# Side-chain choices in a minibinder against lumazine synthase

Target, 6,7-dimethyl-8-ribityllumazine synthase: MGKGIDLTAVDGTGLRIGLIKTRWNAHITDSLFTRCKDALIDSNIREEDIVVIEVPGAYELPLAAKHLIDTGKVDAVIPLGCLIKGETMHFEYIAEAITQGIMRLNLDTGIPVVFGVLTVFTEEQAIVRSTDDHNHGYEWGITAVEMALLRHSK

Starting minibinder, 69 residues: SPDWYEVISAAAMTAQVYALAGVDGAIETLRKYLEQFDEDTRKALVELMIRSAKKFGLDEKLLKFAEEQ

Here is the predicted structure of the unmutated complex.
């Protein structure tokens, strides 16, 4: 959520960030991706240091994040997805499985993997969280930069 | 009902802090989230953190903290 982290852009010069887009709910995830990328650029990350890959849906995000981490060429990863309760049976199970997969990567590798997955009850909620000044993608970008810097300071 | 986005985001951040700053930092992060959330969301986060701490074998200080909430 990032409530303990200032949302003002920070100096991320030299960082390399992986972004993972999902095709499922692209109208939401493309908006999240755009604002997330805006935050990285605002933090002085060079566009060529932003690695972008695409996967079918949110369930594929932990494996894709592991792939990027295993390249050794990223300082943080932001998987971007959207799960809406009515679109899948056992929404809570799938959301928890993705969360546990992302938690495992953070714990096992120490590379920040920011949870960029909206998990909402309605499409309207997803739109609100991916539109204008309330677009969560921006705060996830800032979070990734701050956590990557924290990691480097150790 | 719980705000599942908040629950999951808080759990992921707590794990991230645990990996980078250790169990005391993770507890402080979790405490801050629990203070901000409504009762349903707080309970869901506590339950998720208990399951996660057991599943990943995290430091017992975190498990004890979560169980006391």
């Amino acid at each position: 959520m990032g409530k303990g982290i200032d949302l003002t852009a920070v100096d991320g010069t030299g960082l390399r960030i992986g972004l993972i887009k999902t095709r499922w709910n692209a109208h939401i995830t493309d908006s999240l991706f755009t604002r997330c990328k805006d935050a990285l650029i605002d933090s002085n990350i060079r566009e060529e240091d932003i690695v972008v890959i695409e996967v079918p849906g949110a369930y594929e995000l932990p494996l894709a994040a592991k792939h990027l981490i295993d390249t050794g060429k990223v300082d943080a990863v932001i998987p971007l997805g959207c799960l809406i309760k009515g679109e899948t049976m056992h929404f809570e199970y799938i959301a928890e499985a993705i969360t546990q997969g992302i938690m495992r990567l953070n714990l096992d590798t120490g590379i920040p993997v920011v949870f960029g997955v909206l998990t909402v009850f309605t499409e309207e909620q997803a739109i609100v969280r991916s539109t204008d000044d309330h677009n969560h993608g921006y705060e996830w970008g800032i979070t990734a930069v701050e956590m990557a810097l924290l990691r480097h300071s150790k | 009902s719980p705000d599942w986005y908040e629950v999951i985001s808080a759990a992921a951040m707590t794990a991230q802090v645990y990996a980078l700053a250790g169990v005391d930092g993770a507890i402080e992060t979790l405490r801050k989230y629990l203070e901000q959330f409504d009762e349903d969301t707080r309970k869901a986060l506590v339950e998720l953190m208990i399951r996660s701490a057991k599943k990943f074998g995290l430091d017992e200080k975190l498990l004890k903290f979560a169980e006391e909430q």

The binder's first helix lies across a largely nonpolar target surface that includes Phe115, Met103, Leu107 and Met147. Its third helix shares the Met103 and Leu107 patch and reaches the target's polar Glu96, Gln100 and Arg104.

All structures and outcomes here are computed from models of the interface, not measured. Each variant is made from the running best, initially the starting design, and compared with it. Mutations always refer to the binder.

## 1. What does Ser52 to Ile do?

Prediction: It is expected to reduce affinity. Ser52, in the third helix, hydrogen-bonds to target Gln100 and rests against Met103. Isoleucine lacks the hydroxyl and adds bulk, either of which may matter, but the variant cannot be placed reliably on the target. Serine stays.

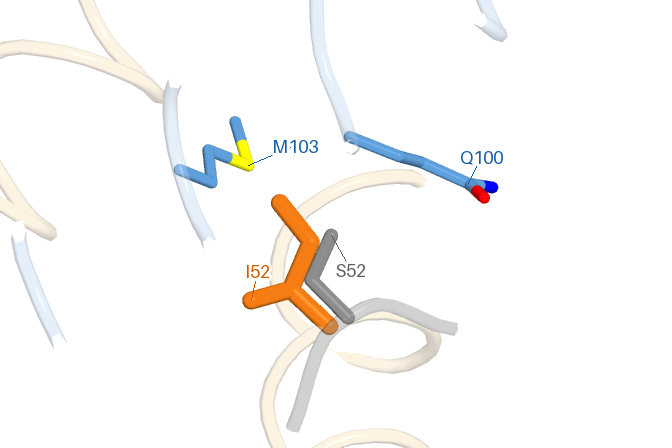
Ser52 to Ile beside target Gln100 and Met103, with the old side chain gray, the new one orange and target residues blue. In every panel, a dashed line is a polar contact in that particular model; the text counts only contacts that most of the models share.

## 2. How do Glu6 to His, Ala15 to Leu and Leu20 to Tyr fare together?

Prediction: They make a far poorer predicted binder and are dropped. Along the first helix, Glu6 touches target Met1, Ala15 meets Met103 and Leu107, and Leu20 meets Gly110, Leu150 and Arg151. The larger replacements may crowd the interface, but the modelled complex is uncertain and no single mutation can be blamed.

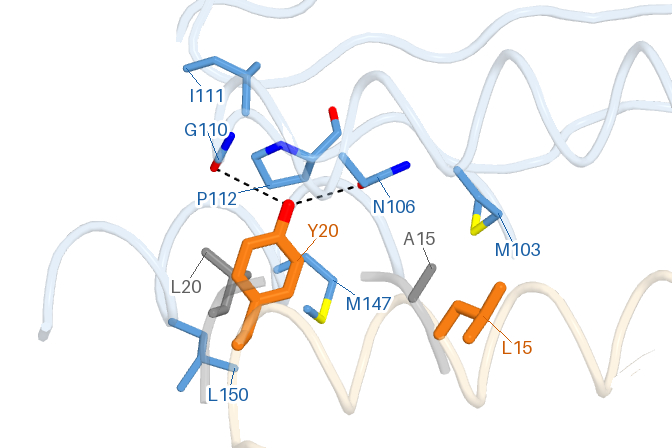
Leu20 to Tyr and Ala15 to Leu near target Met103, Gly110, Met147 and Leu150.

## 3. What follows from Leu58 to Lys?

Prediction: The variant is inferior by the score, so leucine remains. From the loop after the third helix, Leu58 leans on target Leu107. Lysine's position is uncertain, but its charged tip is probably a poor partner for that hydrocarbon side chain.

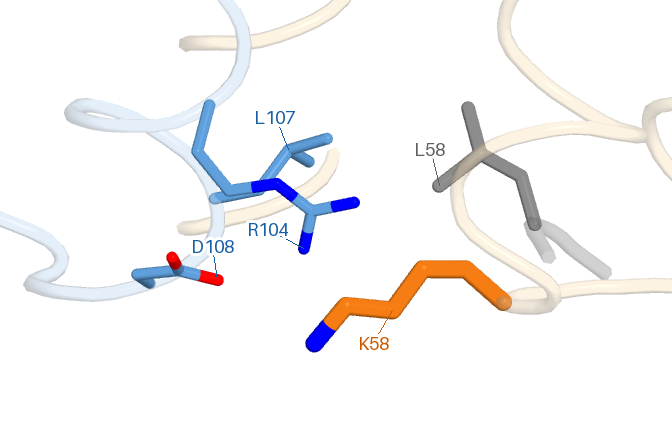
Leu58 to Lys near target Arg104, Leu107 and Asp108.

## 4. What about Tyr18 to Arg, Ser52 to Asp and Leu58 to Glu?

Prediction: This set is expected to reduce affinity greatly and is discarded. Binder Tyr18 and Leu58 both cover target Leu107, while Ser52 meets Gln100 and Met103. No dependable complex emerges. Burying charges around this greasy patch is plausibly costly, though their separate effects are unknown.

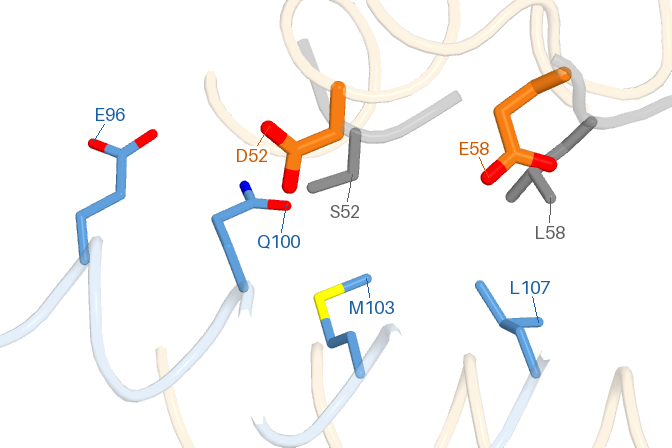
Ser52 to Asp and Leu58 to Glu, overlaid on the earlier design's pose, near target Gln100, Met103 and Leu107.

## 5. How does Ser9 to Gln compare?

Prediction: Expected affinity is about the same, and serine stays. This first-helix position trades contact with target Met1 for a hydrogen bond to the Phe115 backbone. Losses elsewhere may offset that bond: binder Asp3 gives up its salt bridge to target Arg129, and binder Trp4 leaves target Phe121.

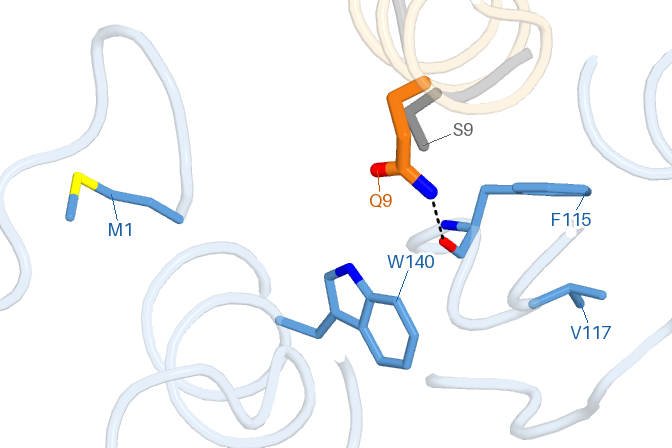
Ser9 to Gln with target Met1, Phe115, Val117 and Trp140.

## 6. What happens with Ala12 to Gly?

Prediction: The two designs are roughly level by the score, so alanine remains. Its methyl group, midway along the first helix, touches target Phe115, whereas glycine makes no consistent contact. Binder Met13 also leaves target Met147, while a new hydrogen bond from the binder's Leu20 backbone to target Lys154 may compensate.

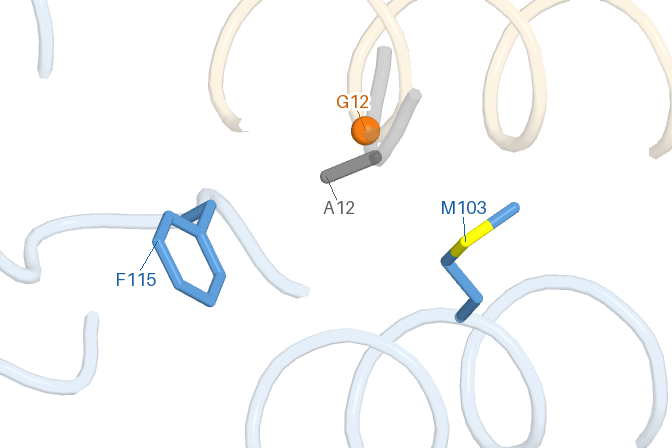
Ala12 to Gly beside target Met103 and Phe115.

## 7. What is the effect of Leu20 to Arg?

Prediction: The result is a much poorer predicted binder and is set aside. Leu20, late in the first helix, sits against target Gly110, Leu150 and Arg151. Arginine may be too long here or be repelled by Arg151, but the model is too uncertain to tell.

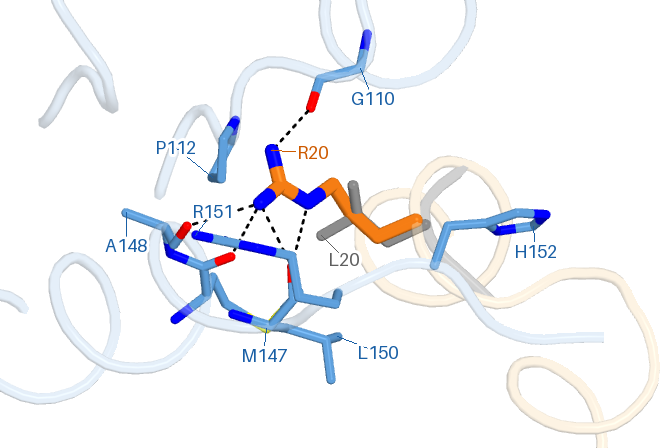
Leu20 to Arg near target Gly110, Leu150 and Arg151.

## 8. What does Ala15 to Val do?

Prediction: It is expected to enhance affinity greatly, and this variant becomes the running best. Valine touches the same target residues as alanine, Met103 and Leu107, and its extra methyl groups probably fill the space more snugly.

Other contacts shift too. Binder Tyr5, Ala19 and Leu20 gain contact with target Arg129, Asn106 and Pro112, respectively. Tyr5 loses its hydrogen bonds to target Thr119 and Trp140, and binder Met13 leaves target Met147.

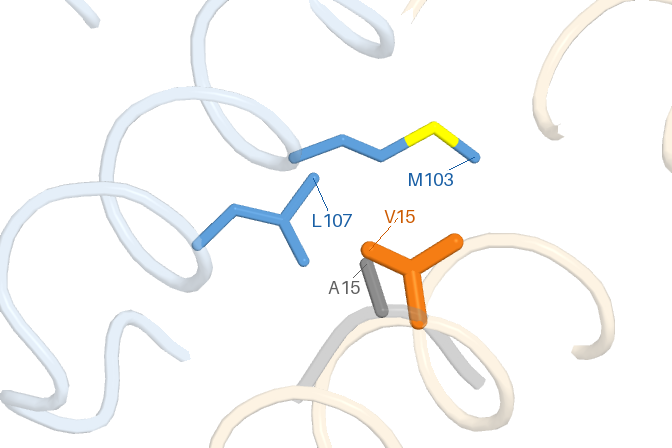
Ala15 to Val beside target Met103 and Leu107.

## 9. How does Gln16 to Arg fare?

Prediction: It is inferior by the score to the Val15 design, which stands. Gln16, in the first helix, hydrogen-bonds to target Asn106 and the Val113 backbone. Arginine keeps only the backbone bond while lying along Asn106, Pro112, Val114 and Met147. The broader contact may not repay putting a charge among mostly nonpolar neighbors.

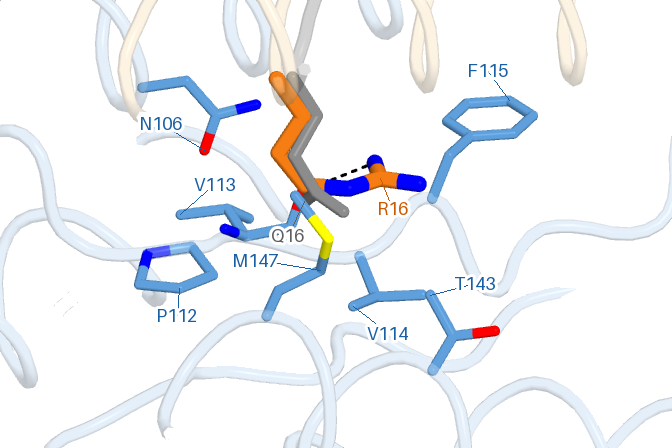
Gln16 to Arg with target Asn106, Pro112, Val113, Val114 and Met147.

## 10. What follows from Val15 to Met, Gln16 to Thr and Leu58 to Glu?

Prediction: Expected affinity falls sharply, and none is kept. The mutations replace residues that cover target Met103 and Leu107 and bond to Asn106 and Val113. Without a trustworthy complex, longer methionine, shorter threonine and charged glutamate all remain possible causes.

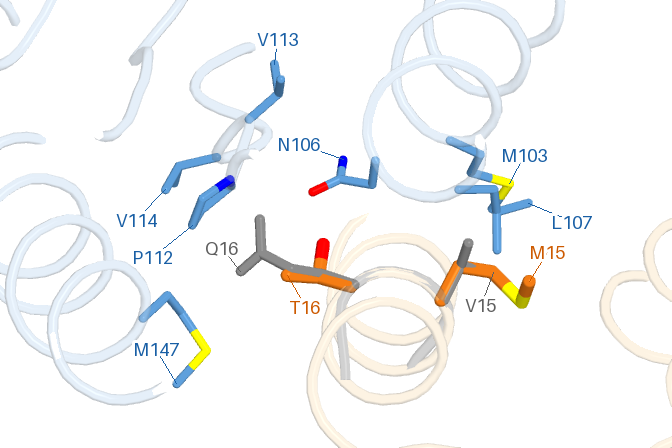
Gln16 to Thr and Val15 to Met, overlaid on the earlier design's pose, near target Met103, Asn106, Leu107 and Val113.

## 11. What about Val15 to Phe?

Prediction: The variant is far inferior by the score, so valine stays against target Met103 and Leu107. The new contacts cannot be established, but a space that suits valine is probably too tight for an aromatic ring. The sets containing leucine or methionine here fit that reading without proving it.

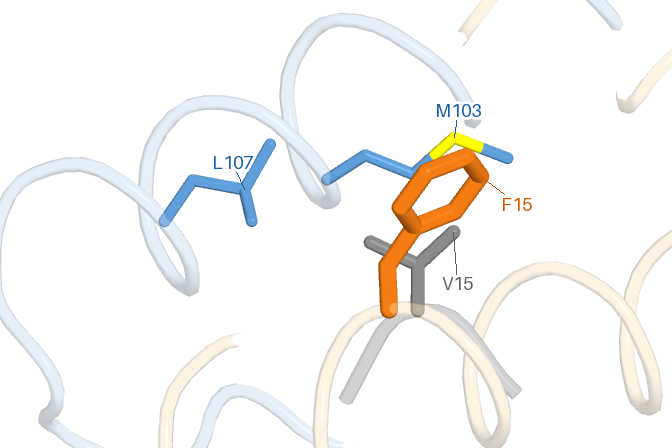
Val15 to Phe beside target Met103 and Leu107.

## 12. What happens with Leu58 to Ala?

Prediction: This is expected to reduce affinity greatly, and leucine is retained. Alanine no longer makes steady contact with target Leu107, and binder Phe56 loses touch with target Gln100. A new bond between the backbones of binder Tyr5 and target Thr119 apparently cannot compensate. Together with the lysine result, this suggests that the loop needs nonpolar bulk.

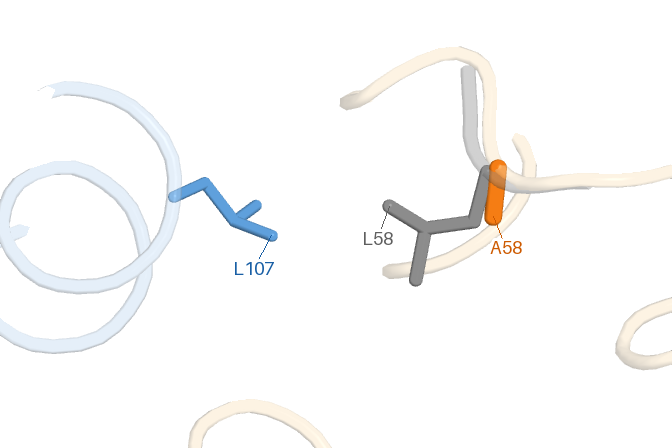
Leu58 to Ala beside target Leu107.

## 13. How does Ser9 to Val compare?

Prediction: It gives a poorer predicted binder and is dropped. In the running best, Ser9 only grazes target Phe115. Valine meets target Met1, and binder Tyr5 gains contact with target Thr119. These contacts do not explain the decline.

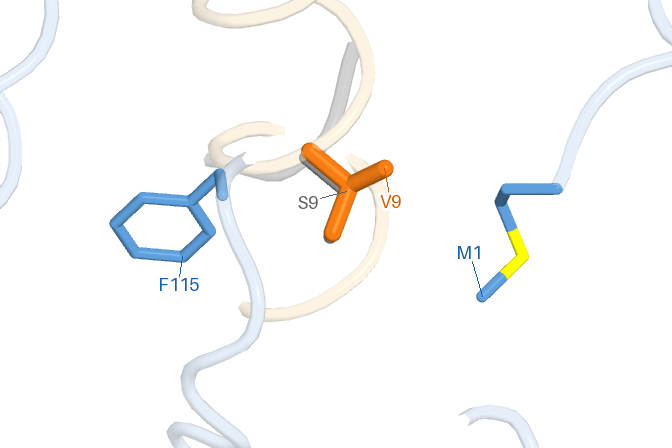
Ser9 to Val with target Met1 and Phe115.

## 14. What do Gln16 to Asp, Ser52 to Val and Phe56 to Gln do together?

Prediction: The combination is far inferior by the score and is not carried forward. Asp16 still bonds to target Asn106 and Val113. Val52 rests on target Gln100 and Met103, where serine only brushes Met103.

In the third helix, Gln56 forms hydrogen bonds to target Gln100 and Arg104 but lacks phenylalanine's contact with Met103. Losing the ring or burying aspartate's charge may outweigh the added bonds, though neither is tested alone.

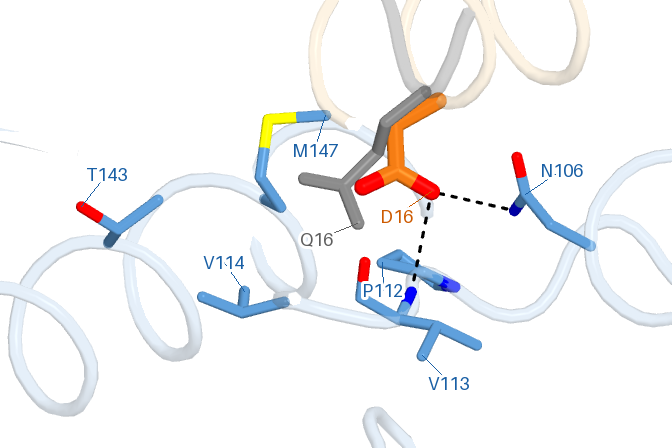
Gln16 to Asp near target Asn106, Val113 and Met147.

## 15. What is the effect of Leu20 to Gly?

Prediction: Expected affinity hardly changes, and leucine stays. It touches target Gly110, Pro112, Met147 and Arg151, while glycine merely skims Met147 and Leu150. Binder Gln16 exchanges its bonds to target Asn106 and Val113 for one to the Val114 backbone. Position 20 seems to tolerate losing its side chain better than gaining a long, charged one.

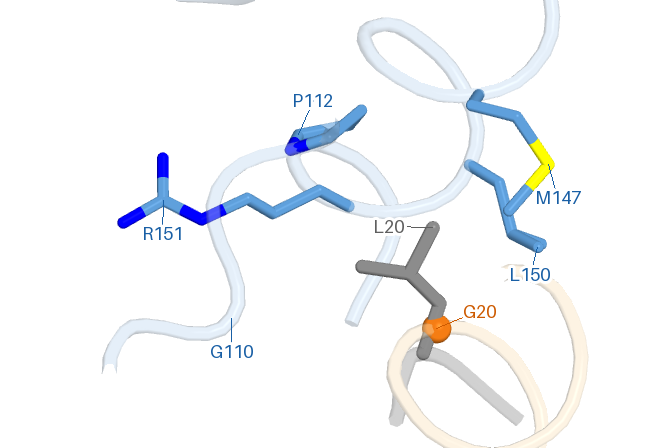
Leu20 to Gly near target Pro112, Met147, Leu150 and Arg151.

## 16. How does Ile8 to Leu fare?

Prediction: It makes a better predicted binder, and Leu8 joins Val15 in the running best. This first-helix position keeps its contacts with target Thr99, Phe115 and Thr119 and adds Ala95. Binder Tyr5 meets target Phe115 and regains its bonds to Thr119 and Trp140. Moving the side chain's branch away from the backbone may let the helix settle more closely.

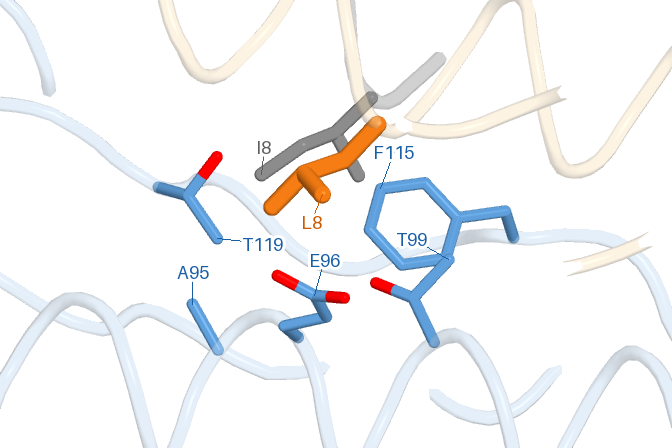
Ile8 to Leu among target Ala95, Thr99, Phe115 and Thr119.

## 17. What follows from Tyr5 to Glu?

Prediction: The variant is about equal by the score, so tyrosine remains. Early in the first helix, Tyr5 lies against target Phe115, Leu118, His136 and Trp140. Glutamate instead forms a salt bridge with target Arg129 and a hydrogen bond to His136, while binder Asp3 loses its own bridge to Arg129. The polar contacts appear to substitute for the ring's packing.

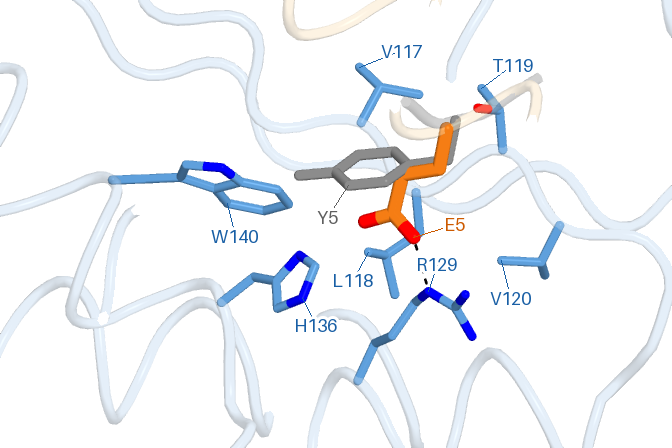
Tyr5 to Glu with target Leu118, Arg129, His136 and Trp140.

## 18. What about Leu8 to Tyr, Ala12 to Val and Gln16 to Met?

Prediction: The combination is superior by the score and becomes the running best. Tyr8 keeps leucine's contacts and adds target Glu96, while Val12 reaches target Ile102 as well as Phe115. Met16 gives up glutamine's hydrogen bonds and lies along target Asn106, Pro112, Val114 and Met147. Binder Ser52 also regains its bond to target Gln100. Fuller packing along the first helix is a likely reason, but no mutation can be credited alone.

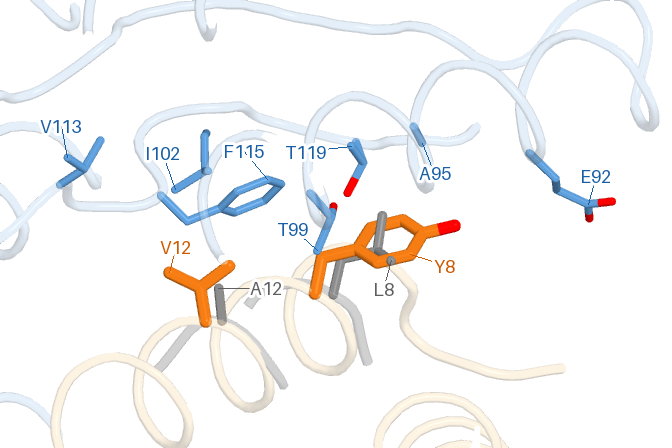
Leu8 to Tyr and Ala12 to Val among target Ala95, Thr99, Ile102 and Phe115.

## Which design ranks highest?

The overall best carries Tyr8, Val12, Val15 and Met16 and is a far better predicted binder than the start, with a confidently modelled interface.

Its sequence: SPDWYEVYSAAVMTVMVYALAGVDGAIETLRKYLEQFDEDTRKALVELMIRSAKKFGLDEKLLKFAEEQ

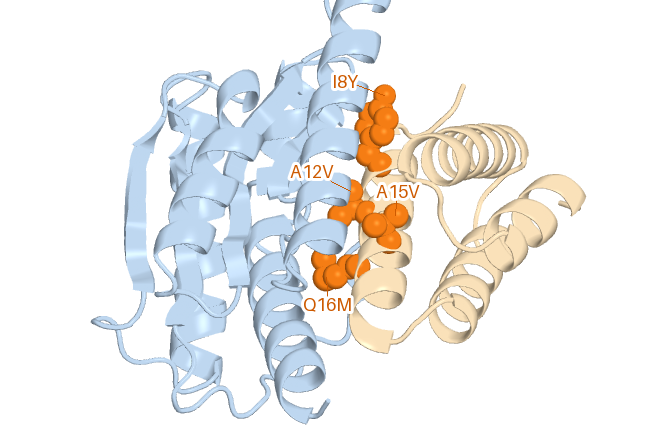
The whole final complex, with the target pale blue, the binder pale orange and side chains that differ from the start as orange spheres.

## What does this target want from a binder?

The predictions chiefly favor well-fitted nonpolar cover for target Met103 and Leu107. That means valine at binder position 15 and leucine at 58. Phe56 and the small, hydrogen-bonding Ser52 share this patch, although Phe56 is never changed alone.

Near target Phe115, leucine is preferred to isoleucine at binder position 8, and Tyr8, Val12 and Met16 as a set do better still. Binder position 5 accepts tyrosine or glutamate, position 9 serine or glutamine, and position 20 leucine or glycine.

The predictions argue against a bulky ring at binder position 15, charge or truncation at 58, arginine at 16 or 20, isoleucine at 52 and valine at 9. Overall, they favor side chains sized to this nonpolar surface over simply adding hydrogen bonds.